This site poses a problem of mixed chemistry: charged side chains, exposed backbone and small nonpolar patches lie side by side on a protein rich in lysine and arginine. The target is a viral HicA family toxin of the type II toxin-antitoxin class, and the binder is a nanobody. Every structure and change in binding here comes from computation, not experiment.

Target: MKTDKAIEKMRRNKRNWTIPKLKVIAARCGISCVSNGSTHHVFRLEGVVEHLSIPFNGKDIHPDYITKFLRLIDKATGEK

Starting nanobody: EVQLVESGGGLVQPGGSLRLSCAASGVTGDIVYVGWFRQAPGKGREFVATHVSSDILRRTNYADSVKGRFTISRDNAGNSVYLQMNSLRAEDTAVYYCLFTIVRNGGNETVYNYWGQGTQVTVSS

Predicted complex (target, then binder):
């Protein structure tokens, strides 16, 4: 039994997340992150058509993208 | 270099069982996501069963069409993943592919995906 506290912290508070922090969490869920030039970061789970593109701005990520990121994790893991 | 060897496919009657195996060699890093996918003739590759196992998350997921009939498992001592398939039906006929996702030490965002070559499962009277 292990649910990482980072994912639960993110569910409780969707503010103050950055691309580097998301990359670490994504990798541990099997989700890759590729930069599309300097404009977007694309998070993708292999074998799944759905992906998430987040605009690069060098600052905290808007909470709406955190909600979408959590949905991508739920698809990778079968949680709703 | 990581290599995957799939086995266990074959021809089986409806209602029968098969056990697929996928063994990885040459693994460097942490295997954080494993899965089985399938591709039927004339269709795209579809999700069958996956298991995330890492320091931050441990979850198993099944496609609705296989829940209760298929079980994914992983060898504790090695780098092998299995798919136990029970109560097989004609619509399960497909080439089955294993997937290993590895995160390498020293690059937390570096994710490597490896696919097997596929093993045929045919369910027919």

Numbering runs sequentially along each chain, without an antibody scheme. All swaps are in the binder, and each variant is compared with its parent, the best design up to that point.

## Variant 1: V52Y and S54I

In CDR2, V52 only grazes target R28, C29, A76 and T77, while S54 hydrogen-bonds to the target's R28 backbone. Set against the parent, the variant is predicted to be a far weaker binder. It has no reliable pose. Isoleucine cannot make serine's hydrogen bond and tyrosine may crowd the interface, but their effects cannot be separated.

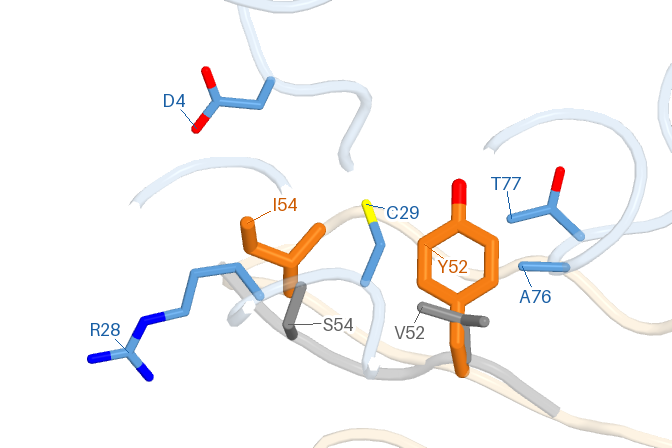
V52Y and S54I laid onto the parent's pose near target D4, R28, C29, A76 and T77, with old side chains gray, new ones orange and target residues blue. Here and below, any dashes link polar atoms that lie close in one sampled model; the text follows the consensus of the predictions, so the two can differ.

## Variant 2: R58W and T101L

R58 in CDR2 has no stable partner, and T101 in CDR3 rests against target G30. Under these swaps, predicted binding is much worse. The model cannot place the binder with confidence. Leucine may be too large for a close approach to glycine, though the tryptophan could equally be responsible.

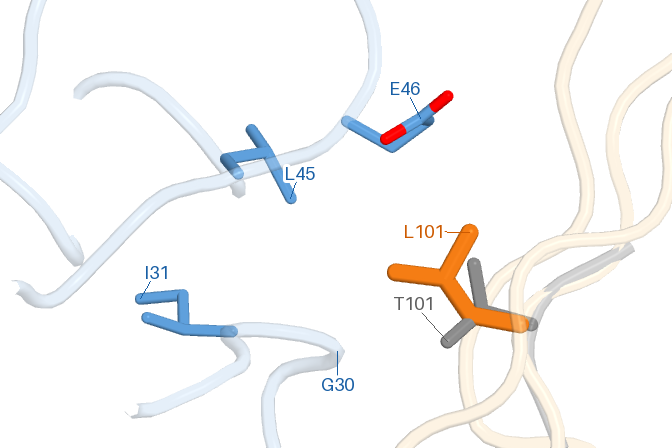
T101L laid onto the parent's pose near target G30, I31, L45 and E46.

## Variant 3: Y33R and I102V

Y33 in CDR1 lies against target L45, and I102 in CDR3 makes no lasting contact. When both swaps are introduced, the computed verdict is improvement. R33 keeps the L45 contact and adds a hydrogen bond to the target's E46 backbone, while V102 remains unengaged. A long side chain with a polar tip plausibly suits this spot, although neither swap is tested alone. Both are carried forward.

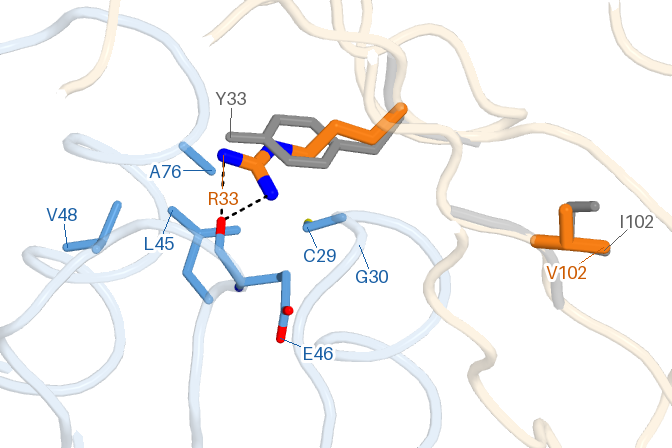
Y33R and I102V with target C29, G30, L45, E46, V48 and A76.

## Variant 4: R58E

R58 has no regular contact with the target. With R58E introduced, predicted affinity holds steady. E58 brushes target M1 and K2. Nearby, binder I56 trades packing on target D4 for a backbone hydrogen bond, L57 meets target I7, and R59 forms a salt bridge with D4. These shifts bring no evident net gain, and the parent stays.

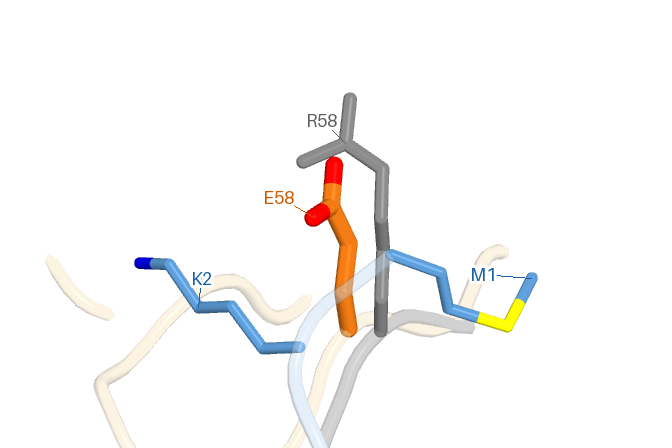
R58E beside target M1 and K2.

## Variant 5: R104E

R104 in CDR3 likewise has no steady partner. Once R104E is made, the modelled interaction is strengthened. E104 has no partner either, so direct contacts do not explain the gain. Reversing this charge may ease long-range repulsion from the basic target or alter the loop's shape. The swap is carried forward.

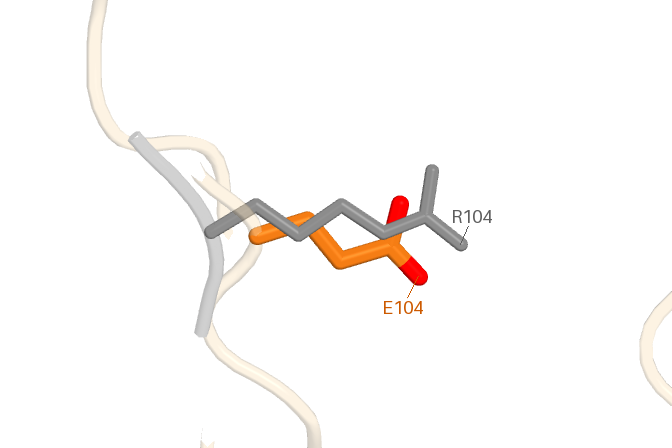
R104E, with the old binder laid onto the new pose and no target residue close enough to draw.

## Variant 6: R33K and I56Y

In the current parent, R33 forms a salt bridge with target E46, and I56 in CDR2 touches target T3 and D4. The double variant is predicted to bind more strongly than its parent. K33 retains the bridge, and Y56 extends its reach to target I7, C29 and T77. Binder framework residues F37 and F47 gain contacts with target E46 and G47, respectively. Broader packing may explain the gain, but neither swap can claim it alone. Both enter the parent.

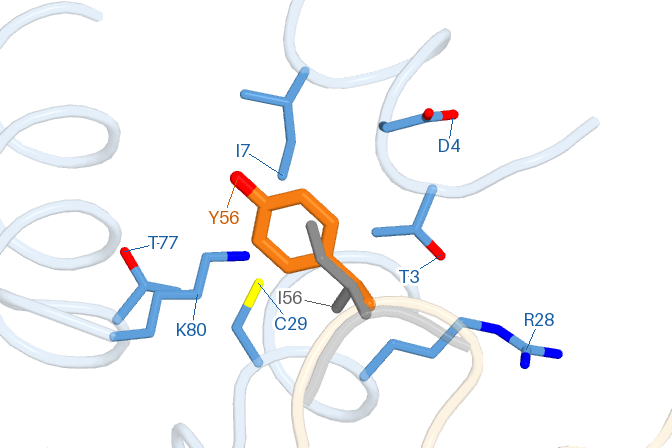
I56Y among target T3, D4, I7, R28, C29, T77 and K80.

## Variant 7: D55R

D55 in CDR2 hydrogen-bonds to both the backbone and side chain of target T3. Under D55R, computed binding is far worse. R55 finds no stable contact. A short hydrogen-bond acceptor probably fits this spot near the start of a target helix, and arginine both removes it and brings positive charge near target K2 and R28.

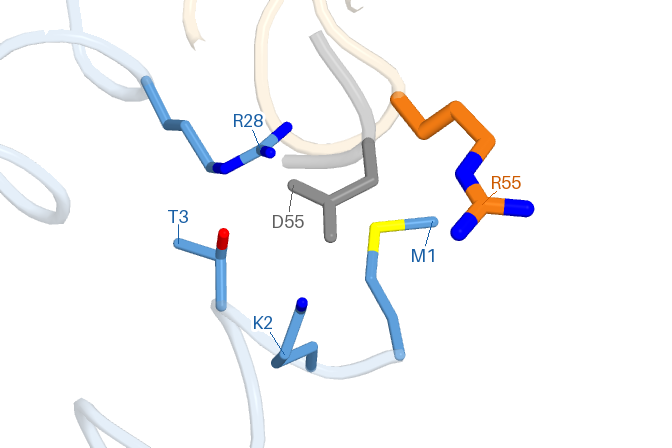
D55R near target M1, K2, T3 and R28.

## Variant 8: Y56I and V103I

Y56 spans target T3, D4, I7, C29 and T77, and V103 in CDR3 leans on target R28. With both swaps, the predicted verdict is essentially no change. I56 touches only T3 and D4, I103 keeps R28, and binder L57 loses target T77. The ring's wider footprint thus seems dispensable here, which cautions against crediting it for the earlier gain. The parent is retained.

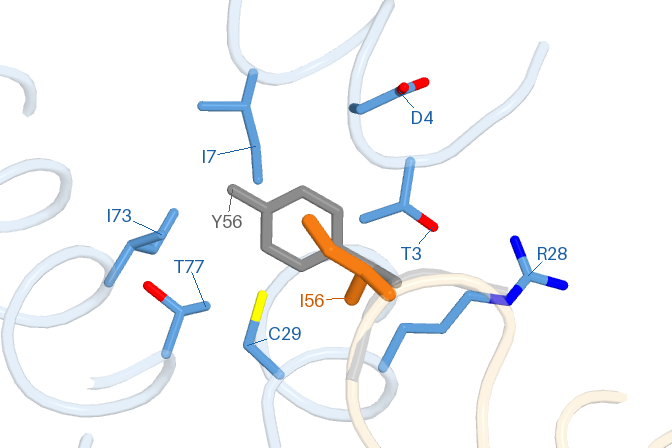
Y56I with target T3, D4, I7, R28, C29, I73 and T77.

## Variant 9: R58E

R58, still without a partner, is swapped again in the newer parent. With glutamate there, modelled affinity stays about level. E58 makes no lasting contact, suggesting that added negative charge does not help at every position. The swap is not kept.

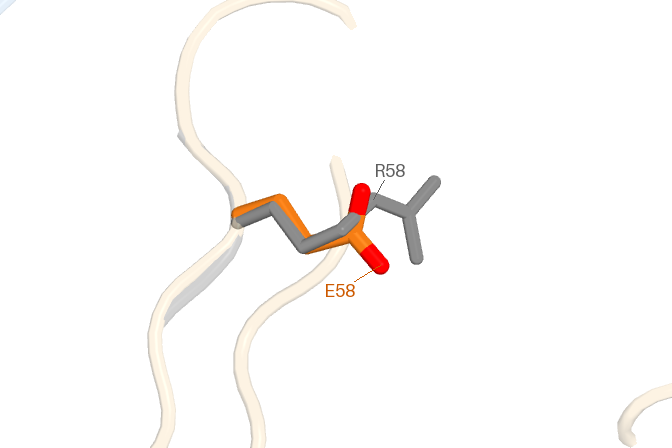
R58E, with no target residue close enough to draw.

## Variant 10: V103I

V103, which touches target R28, is now swapped alone. Once V103I is made, the predicted interaction is preserved as in the parent. I103 also reaches target A27, so there appears to be room for an extra methyl group but little reward for it. Valine stays.

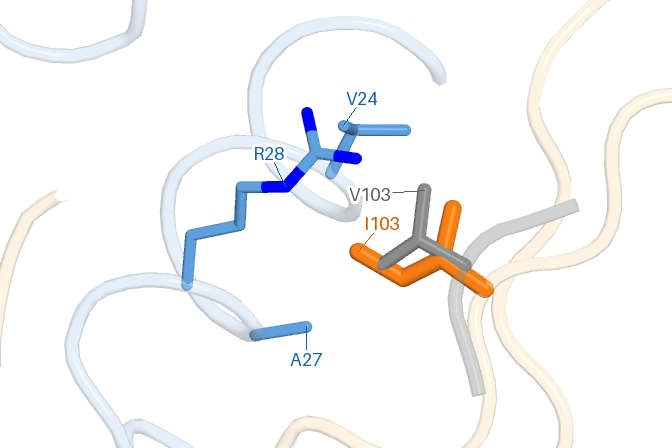
V103I beside target V24, A27 and R28.

## Variant 11: N113D

N113 in CDR3 hydrogen-bonds to target E46 in the starting design but has no stable contact in the parent. The N113D variant is expected to be an equivalent binder. D113 is also unengaged, which probably explains the tolerance, and it is not adopted.

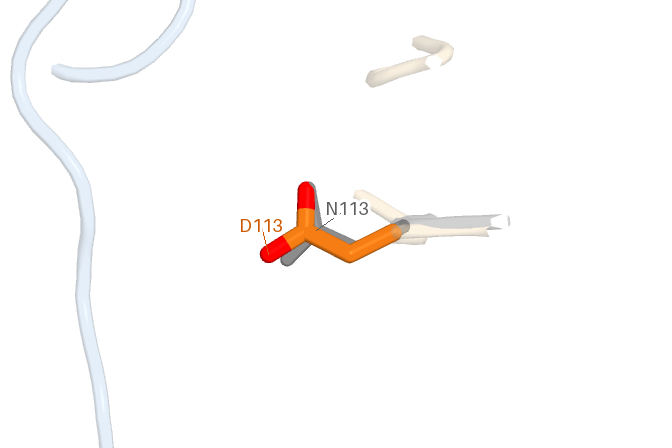
N113D, with no target residue near enough to be shown.

## Variant 12: Y56P and L57F

Y56 covers the patch around target D4 and I7, and L57 sits against target C29 and T77. Under these swaps, predicted binding is much worse. F57 adds target I7, I73 and A76, but P56 scarcely reaches D4. Binder D55 loses both hydrogen bonds to target T3, and S54 stops packing against target R28. Binder V32 and T50 gain contacts with target R28 and E46, respectively. Proline's rigidity or phenylalanine's bulk may displace the loop, at a cost the added packing does not repay.

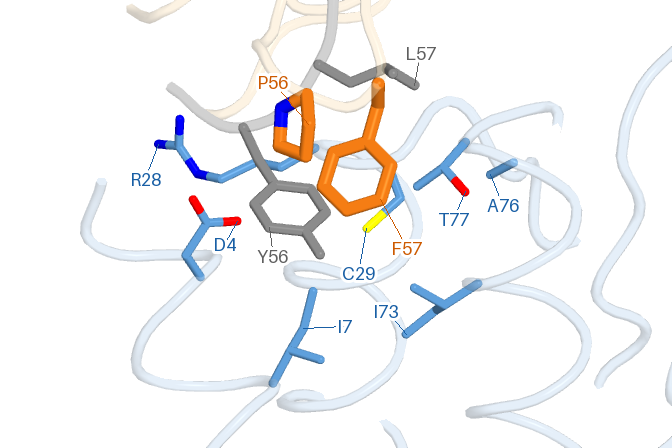
Y56P and L57F with target D4, I7, R28, C29, I73, A76 and T77.

## Variant 13: S54F and D55Y

S54 touches target R28 and hydrogen-bonds to its backbone, while D55 holds target T3. When both become aromatic, the computed verdict is severe impairment. F54 only skims R28, and Y55 has no steady partner. Binder Y56 leaves target T3, D4 and I7, although binder V32 gains R28. The rings probably cannot reproduce the close polar contacts that seat this loop.

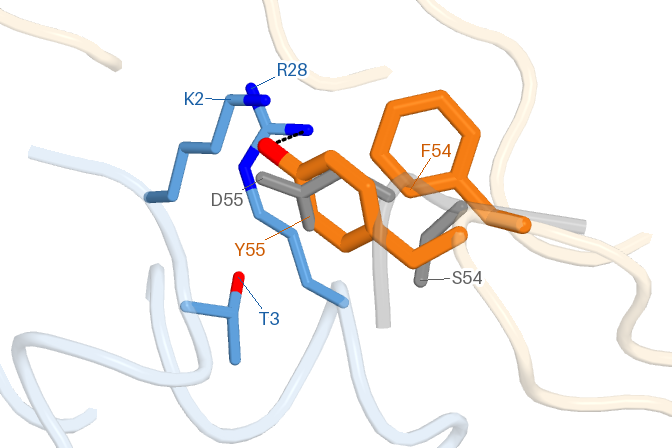
S54F and D55Y near target K2, T3 and R28.

## Variant 14: D30Y and S54G

D30 in CDR1 forms a salt bridge with target R28, the residue that S54 also holds. With both swaps introduced, predicted affinity falls sharply. Y30 makes no lasting contact, G54 hardly meets R28, and binder V103 loses it. Binder D55 now bridges to R28, V32 packs against it, and T50 reaches target E46. These substitutes apparently cannot replace the two original polar contacts, whose individual shares remain unknown.

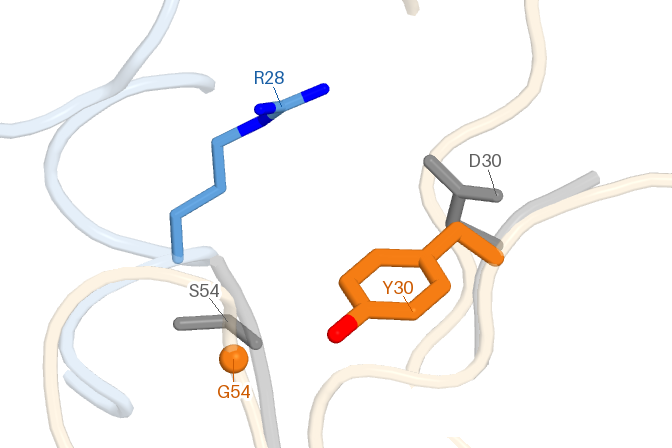
D30Y and S54G around target R28.

## Variant 15: R59H

R59 in CDR2 hydrogen-bonds to the backbone of target A76 and T77 and lies against T77. Once R59H is made, the modelled interaction is largely preserved. H59 has no stable contact, while binder N61 gains a hydrogen bond to the target's E46 backbone. Either that compensates or the arginine's bonds contribute little. The parent stands.

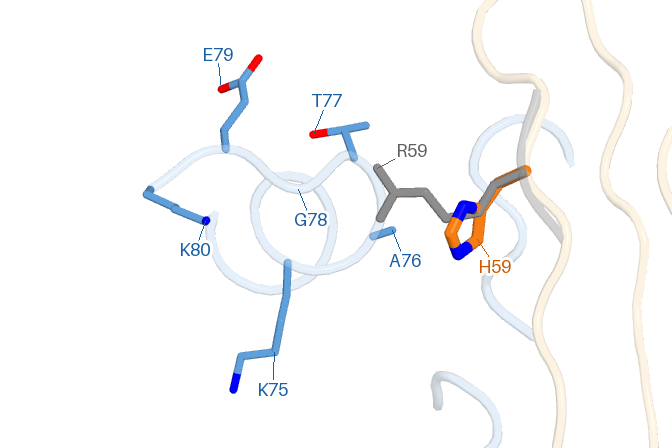
R59H near target K75, A76, T77, G78, E79 and K80.

## Variant 16: S54D

S54, hydrogen-bonded to the target's R28 backbone, is swapped alone. Set against the parent, this variant is predicted to be a weaker binder. D54 forms a salt bridge with R28, and binder V32 gains contact there, but the backbone bond disappears, as do both bonds from binder D55 to target T3. Serine's small hydroxyl probably positions the loop, consistent with the predicted losses whenever it is replaced.

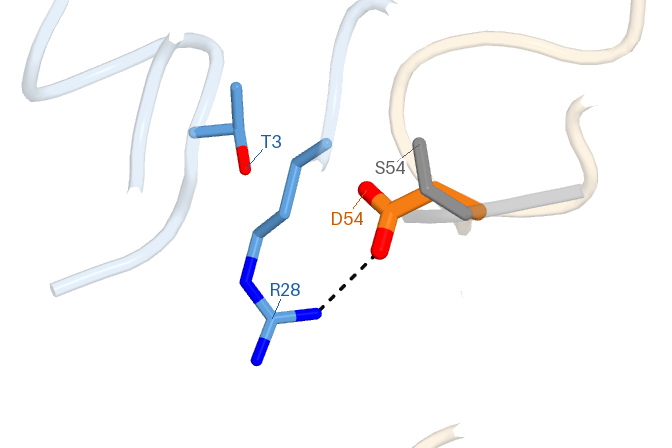
S54D beside target T3 and R28.

## What the target favors

The best design is variant 6, carrying Y33K, I56Y, I102V and R104E. It is predicted to bind far better than the starting nanobody, with a confidently modelled interface.

Final nanobody: EVQLVESGGGLVQPGGSLRLSCAASGVTGDIVKVGWFRQAPGKGREFVATHVSSDYLRRTNYADSVKGRFTISRDNAGNSVYLQMNSLRAEDTAVYYCLFTVVENGGNETVYNYWGQGTQVTVSS

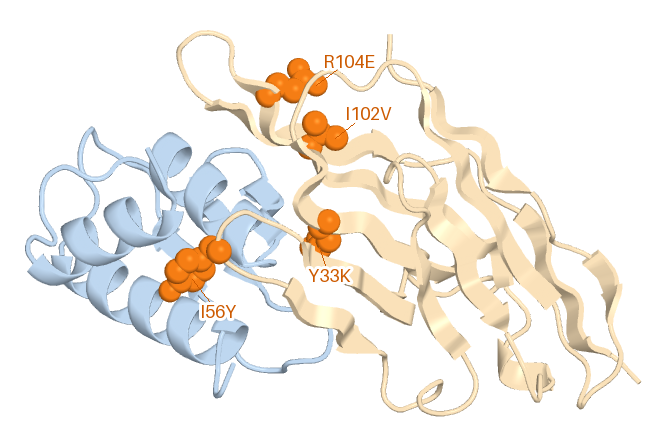
The final complex, with the target pale blue, the binder pale orange and side chains that differ from the start as orange spheres.

The predictions favor a small hydrogen-bond donor at binder position 54, facing the target's R28 backbone, and aspartate at 55, facing target T3. Acidic binder residues D30 and E109 pair with the R28 side chain, while a basic residue at 33 meets target E46, supported by framework F37 and F47. Glutamate is preferred to arginine at 104, despite making no steady contact.

Nonpolar packing appears more forgiving. Binder Y56 and L57 cover the patch around target C29 and T77, V103 rests on target R28, and V111 meets target K23, V24 and A27. Isoleucine is tolerated at 56 and 103, and positions 58, 59 and 113 accept the single swaps tried.

The predictions argue against aspartate at 54 and arginine at 55 and, on the less direct evidence of paired swaps, against bulk at 52, 54, 55 or 101, proline at 56 with phenylalanine at 57, and removing D30 together with S54. A new salt bridge or wider packing is not favored when it costs the hydrogen bonds that seat CDR2.